Designing a nanobody against a bacterial glyoxalase-family protein

The starting design is a 122-residue nanobody that sits with its CDR2 loop against a bacterial glyoxalase/bleomycin resistance protein/dioxygenase.

Starting nanobody: QVQLVESGGALVQPGGSLRLSCAASGFTFSTLNMRWYRQAPGKEREWVAGIFGILGNKSYEDSVEGRFTISRDDARNTVYLQMNSLKPEDTAVYYCTKGVWVSSLDRLVYYWGQGTQVTVSS

Target: MMKFDHAALQVQNMDRAIAFYTEKLGFTLNNRAINQEEQEEYAFISAGNVRIELIQDLTNDYTLPILKKPFCPHLCVEVEDLEVAVRDLEAMEIPILRGPLEIENEETWVYFSDPDHNVLEFIQWYNKK

Co-folded model of the target and the binder:
């Protein structure tokens, strides 16, 4: 049986990315290492059953993606209360790219980004599909 | 001013259960970066469980994992520590803390409650 294992995100600066995901968002840093053969630094971070790999190419500068609609690709984390999540984003000085948006009686969500322009979403389901 | 009020500490028998509460009030009403510590008589204060960051990542000290569960009620700005299968070595004053991001310092600053006594004895 196949299982989802992780998503990978490219970052320009590994220290900055780890600080964002661990200190502001609350991921756990599980492993961090350099792959000398590929000339990459990588780190695995997790929150609950979600695993993300952060990758920094050590040979080139990374040109950050442009942040515009439809904000894809993105990773989405479900939260219990979006109003609280928005206040927390503001308290951590993380700008909201778009939202809160709502589909009445179904969902509310926001888009934001990490420092490397990887798009993230918080969603609250009223009626999860 | 951030204020933290712990409650729920009691005397219980080994194997028993308790639920501690920590209600936060003040400038910011959130459960962001709330943690539990404990201090047994004659010992240093030690970390027990925490919720860290916006995602509410939960982590536990090894000796309580599987027995204790931290949770939060963001509507009431309260975190709970459900303590099951209590042992005499869990006897301590339990403290709640809350980290508040202070942009001028570029770091979390932690506030502490007064503590609630948990005693586990036969």
């Amino acid at each position: 049986m196949m299982k989802f294992d992780h998503a990978a995100l490219q970052v320009q600066n590994m220290d900055r990315a780890i600080a964002f995901y661990t200190e502001k968002l609350g991921f756990t840093l599980n492993n961090r290492a350099i792959n000398q053969e590929e000339q990459e630094e990588y780190a695995f971070i997790s929150a609950g059953n979600v695993r993300i790999e952060l990758i920094q190419d050590l040979t080139n500068d990374y040109t950050l993606p442009i942040l515009k609609k439809p904000f894809c690709p993105h990773l989405c984390v479900e939260v219990e209360d979006l109003e609280v999540a928005v206040r927390d984003l503001e308290a951590m000085e993380i700008p909201i790219l778009r939202g809160p948006l709502e589909i009445e009686n179904e969902e509310t969500w926001v888009y934001f980004s990490d420092p490397d322009h990887n798009v993230l979403e918080f969603i609250q389901w009223y009626n999860k599909k | 001013q951030v204020q933290l009020v712990e409650s729920g500490g009691a005397l219980v028998q080994p194997g028993g259960s308790l639920r501690l509460s920590c209600a936060a009030s003040g400038f910011t009403f959130s459960t962001l970066n709330m943690r539990w510590y404990r201090q047994a008589p004659g010992k240093e204060r030690e970390w027990v469980a925490g919720i860290f960051g916006i995602l509410g990542n939960k982590s536990y000290e090894d000796s309580v994992e599987g027995r204790f569960t931290i949770s939060r009620d963001d509507a009431r700005n309260t975190v709970y520590l459900q303590m099951n299968s209590l042992k005499p070595e869990d006897t301590a004053v339990y403290y709640c803390t809350k980290g508040v991001w202070v942009s001028s310092l570029d770091r979390l600053v932690y506030y502490w409650g007064q503590g609630t006594q948990v005693t586990v004895s036969s």

All structures here are computational predictions, and each outcome is computed from the modelled interface rather than measured. Residues are numbered sequentially along each chain, not by an antibody scheme.

In CDR2, I54 nestles among target L25, D88, L89, M92 and F122, while L55 lies against target L25, F27, V77 and F122. Both hydrogen-bond backbone to backbone with target L25, and I54 does so with K24 too. Binder N57 hydrogen-bonds to the target's T28 and G26 backbone.

In CDR1, L32 rests against target D88 and M92, and the F29 backbone hydrogen-bonds to target R87. In CDR3, W101 meets target K24 and M92, and S103 hydrogen-bonds to target E93. Framework D74 touches target V84. Each round makes a mutation in the parent, the best nanobody so far.

1. Is I54W likely to strengthen predicted binding? No, it probably weakens it. The isoleucine fits a largely hydrophobic pocket lined by target L25, L89, M92 and F122, whereas the tryptophan variant cannot be placed reliably. Its rigid double ring is presumably too large for the space.

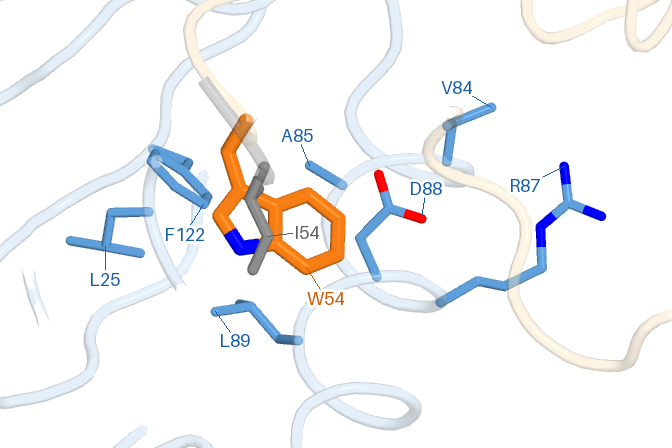
I54W laid onto the parent's pose, with the old side chain gray, the new one orange and target residues, including L25, L89 and F122, blue. Throughout, dashed lines are the polar contacts of just the one model drawn; the discussion ignores those that don't recur across predictions.

2. True or false: G53N would boost the binder's predicted affinity. False; computed affinity goes down. Binder G53, in CDR2, only grazes the target from E23 to G26, and asparagine leaves the pose uncertain. Glycine may suit this spot because it takes little room and allows unusual backbone angles beside I54.

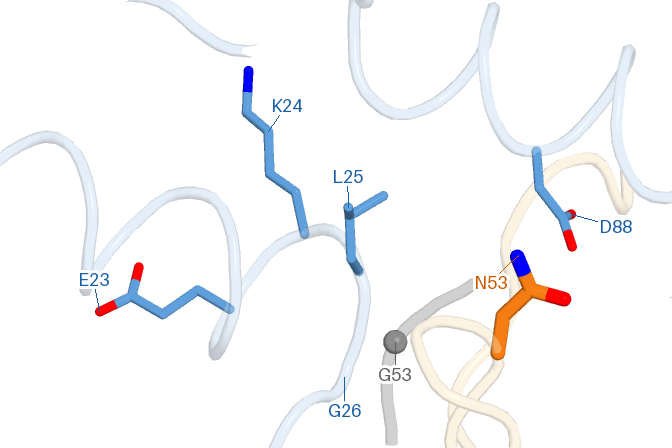
G53N laid onto the parent's pose, near target E23 to G26 and D88.

3. What is the verdict on N57I? Detrimental, by prediction. The CDR2 asparagine hydrogen-bonds to the target's T28 and G26 backbone, and with isoleucine no dependable pose emerges. A branched hydrocarbon side chain cannot form such bonds and may be a poor neighbour for these polar groups.

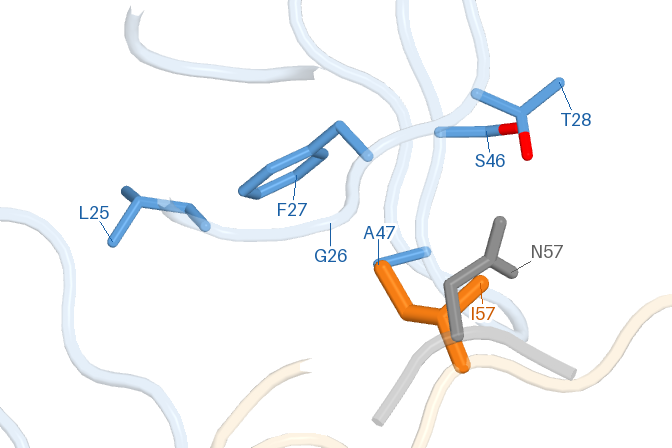
N57I laid onto the parent's pose, near target G26, F27 and T28.

4. Is G53E expected to strengthen binding? No, it is probably neutral, and glycine stays. Where glycine brushed the target, glutamate brings a negative charge close to target D88, and the pose shifts. Binder R35 gains hydrogen bonds to the backbones of target T22 and F27, and binder F52 settles against target G26. Meanwhile binder L32 leaves target D88 and M92, and I54 loses its backbone bond to target K24. The gains and losses seem to cancel.

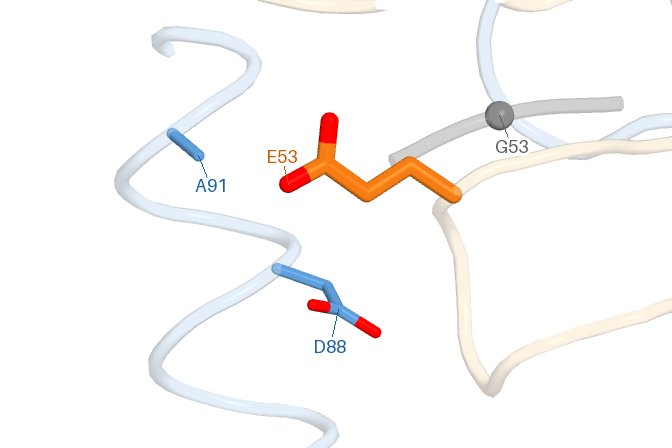
G53E with the parent laid onto the new pose, near target D88 and A91.

5. True or false: G53D would raise modelled affinity. False; the prediction falls. As with asparagine, the light touch of glycine gives way to an uncertain pose. Charge alone is an unlikely cause, since glutamate is tolerated. Perhaps all three side chains disturb the original fit, and only the longer glutamate finds another arrangement.

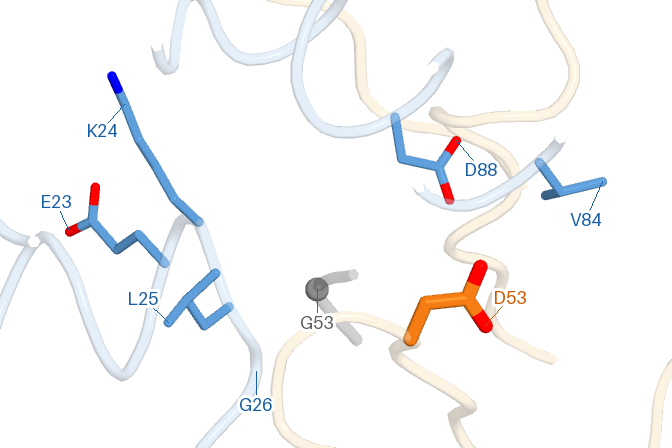
G53D laid onto the parent's pose, near target E23 to G26, V84 and D88.

6. What is the verdict on F52M? Predicted to be beneficial, so M52 enters the parent. This CDR2 phenylalanine skims target T22, E23, L25 and G26, and methionine skims the same residues except E23. The contacts do not explain the gain, though a flexible chain may be easier to accommodate than a ring.

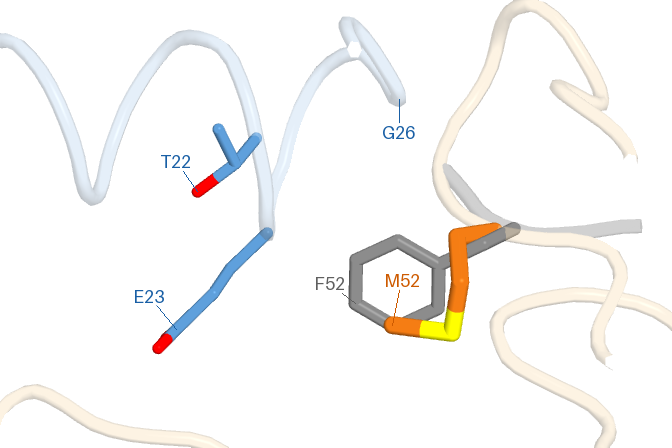
F52M beside target T22, E23 and G26.

7. Is I54F likely to tighten binding in the model? No, predicted binding is far weaker. Isoleucine has both its pocket contacts and its backbone bonds to target K24 and L25, while the phenylalanine variant has no trustworthy placement. Both side chains are hydrophobic, which points to size and shape as the problem.

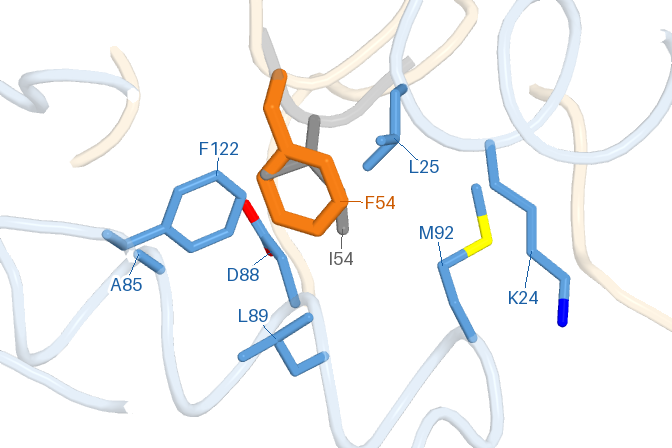
I54F among target L25, D88, L89, M92 and F122.

8. True or false: L32H would improve predicted affinity. False; computed affinity drops sharply. The CDR1 leucine leans on D88 and M92 of a target helix, and with histidine the pose becomes doubtful. A flat, polar ring probably substitutes poorly for an aliphatic group beside the target's methionine.

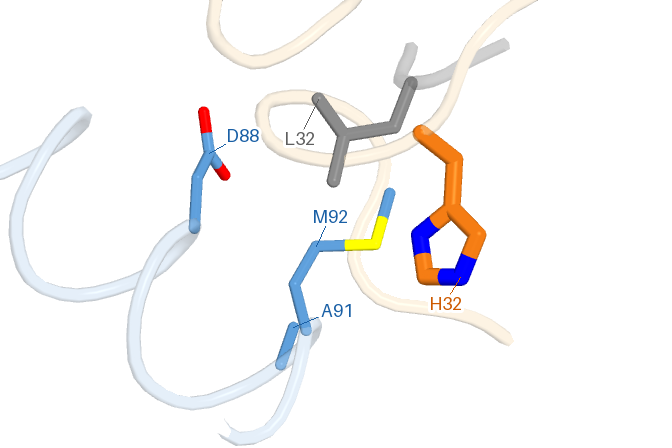
L32H laid onto the parent's pose, near target D88, A91 and M92.

9. How does F29S fare? It is computed to be beneficial and is carried forward. In the current parent, this CDR1 ring rests on target A91. Serine only brushes target R87, D88 and A91, and binder N57 also stops pressing against target G26. Lost contacts do not account for an improvement, but a small polar residue may sit more comfortably by this charged stretch of helix.

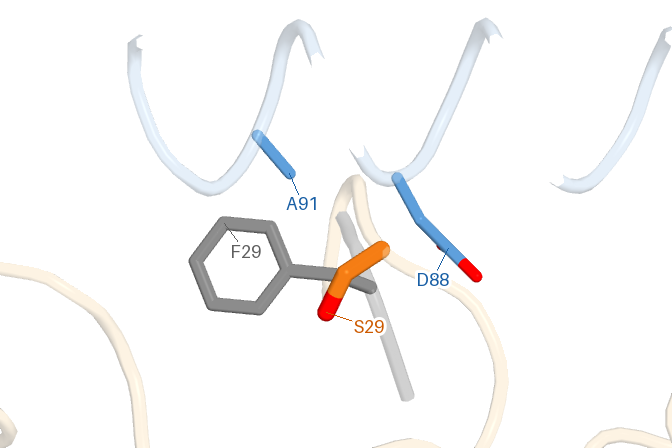
F29S beside target D88 and A91.

10. Is K58P expected to strengthen binding? Yes, it likely does, and P58 is kept. Neither lysine nor proline at this CDR2 position touches the target consistently, and binder N57 loses its hydrogen bond to the target's G26 backbone. Proline restricts the backbone and might steady the loop, although the contacts themselves offer no explanation.

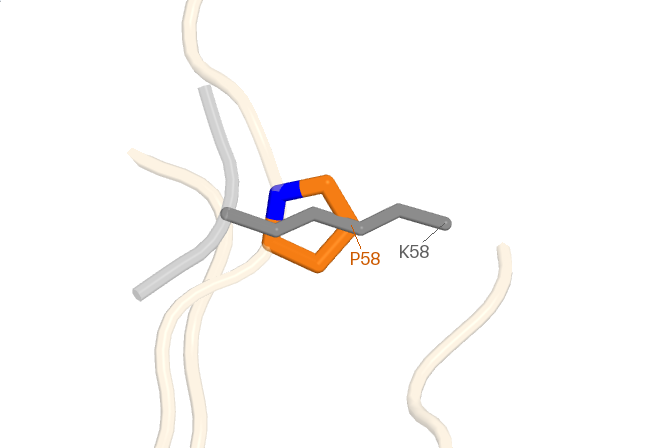
K58P, with no target residue close enough to be drawn.

11. True or false: I54Y would boost computed affinity. False; the prediction falls steeply. Tyrosine makes backbone bonds to target K24 and L25 and still meets D88 and F122, but it trades side-chain contact with L25, L89 and M92 for V79 and A85. Binder N77 gains a hydrogen bond to target R87, while binder L108 parts from target M92. Backbone bonds apparently cannot make up for a ring that fits the pocket badly.

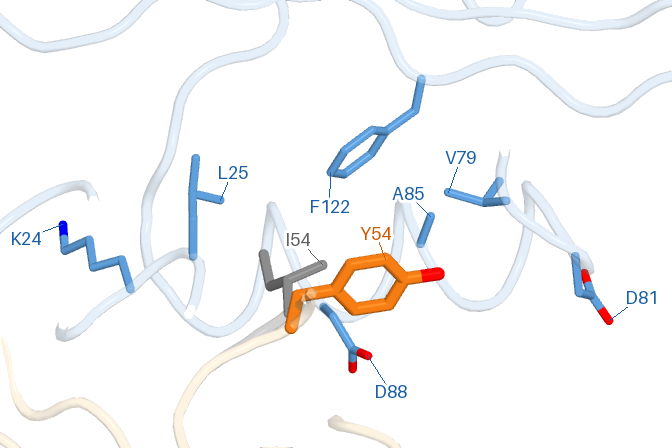
I54Y among target K24, L25, V79, A85, D88 and F122.

12. What is the verdict on S30F? Detrimental, in the model. By now binder S30, in CDR1, hydrogen-bonds to target D88 through both its backbone and its hydroxyl. Phenylalanine loses these bonds and scarcely reaches target R87. Binder S29 picks up a bond to D88, but that seems too little to replace serine's hold on the carboxylate.

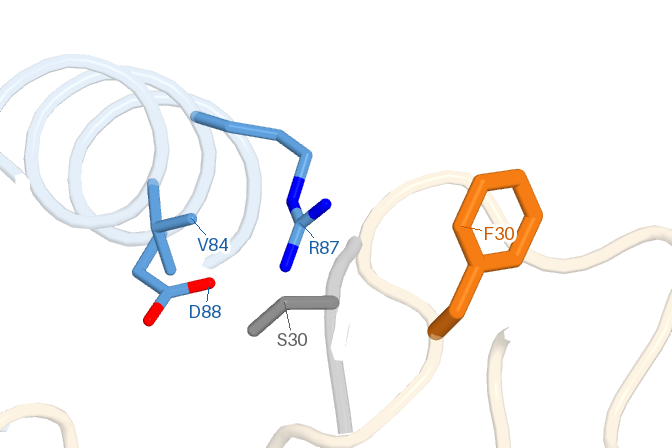
S30F near target V84, R87 and D88.

13. Is L32I likely to strengthen predicted binding? Yes, it probably does, and I32 joins the parent. Isoleucine meets target D88 and M92 just as leucine does, while framework D74 loses contact with target V84. With the same partners at position 32, the cause is unclear, though branching nearer the backbone may match the helix surface better.

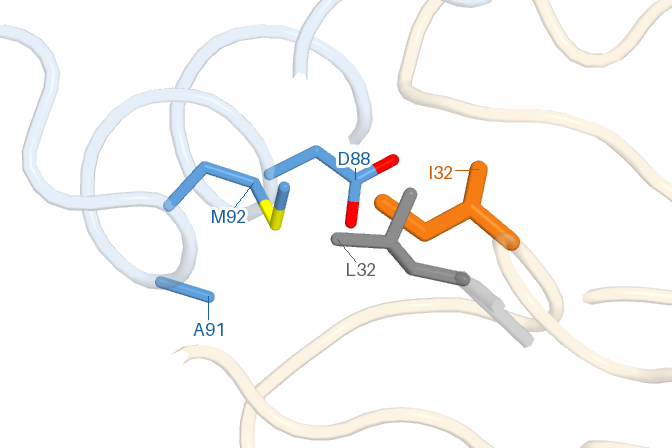
L32I beside target D88, A91 and M92.

14. True or false: I32A would increase modelled affinity. False; predicted affinity declines. Alanine gives up target M92 and keeps only a glancing contact with D88, although binder L108 gains contact with target E23. A lone methyl group is probably too short to span the gap that isoleucine fills.

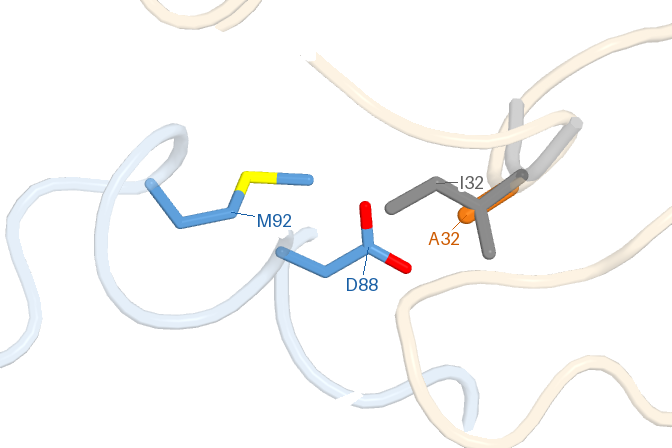
I32A beside target D88 and M92.

15. How does S29P fare? It is predicted to be detrimental. Of serine's faint contacts, proline retains only target R87. Binder T28 now meets target A91, binder D74 regains target V84, and binder R72 forms a salt bridge with target D88. However, binder S30 loses its backbone bond to D88, and binder L55 no longer nestles against target L25. Proline may reshape CDR1 at the expense of contacts that matter more than the new ones.

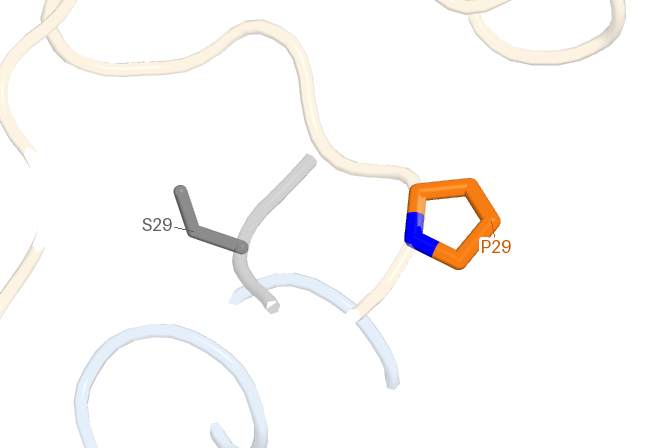
S29P with the parent laid onto the new pose and no target residue close enough to be drawn.

16. Is I54V expected to strengthen binding? No, it is probably neutral, so isoleucine stays. Valine preserves the backbone bonds to target K24 and L25 and the contacts with L25, D88, L89, M92 and F122. The pocket appears to accept a slightly smaller branched side chain much more readily than an aromatic one.

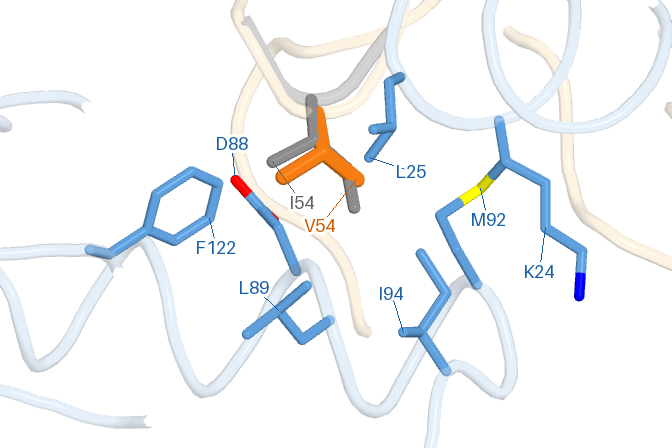
I54V among target K24, L25, D88, L89, M92 and F122.

The best design comes from round 13 and carries F29S, L32I, F52M and K58P. Its predicted binding is far better than that of the start, and its interface is modelled with confidence.

Final nanobody: QVQLVESGGALVQPGGSLRLSCAASGFTSSTINMRWYRQAPGKEREWVAGIMGILGNPSYEDSVEGRFTISRDDARNTVYLQMNSLKPEDTAVYYCTKGVWVSSLDRLVYYWGQGTQVTVSS

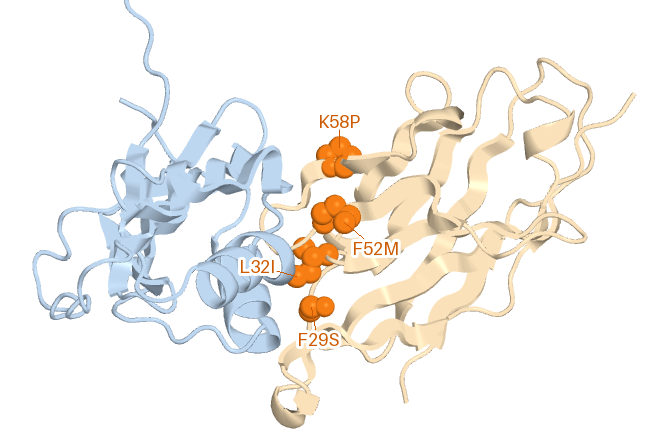
The final complex, with the target pale blue, the binder pale orange and the side chains that differ from the start as orange spheres.

What does this target want from a binder? The predictions favor aliphatic side chains at binder positions 54 and 55, set into the hydrophobic patch around target L25 and F122 and secured by backbone hydrogen bonds. Position 54 does best with isoleucine or valine, while leucine is the only residue tested at 55. Against the helix bearing target D88 and M92, they favor a hydrogen-bonding serine at binder position 30 and isoleucine at 32. From CDR3, W101 and L108 also cover target M92, with W101 reaching target K24 and E93.

Around this core, the predictions prefer binder S29, M52 and P58, which touch the target lightly if at all, and give no reason to replace G53 or N57. They disfavor aromatic rings at 54, phenylalanine at 30, histidine or alanine at 32, asparagine or aspartate at 53, isoleucine at 57 and proline at 29.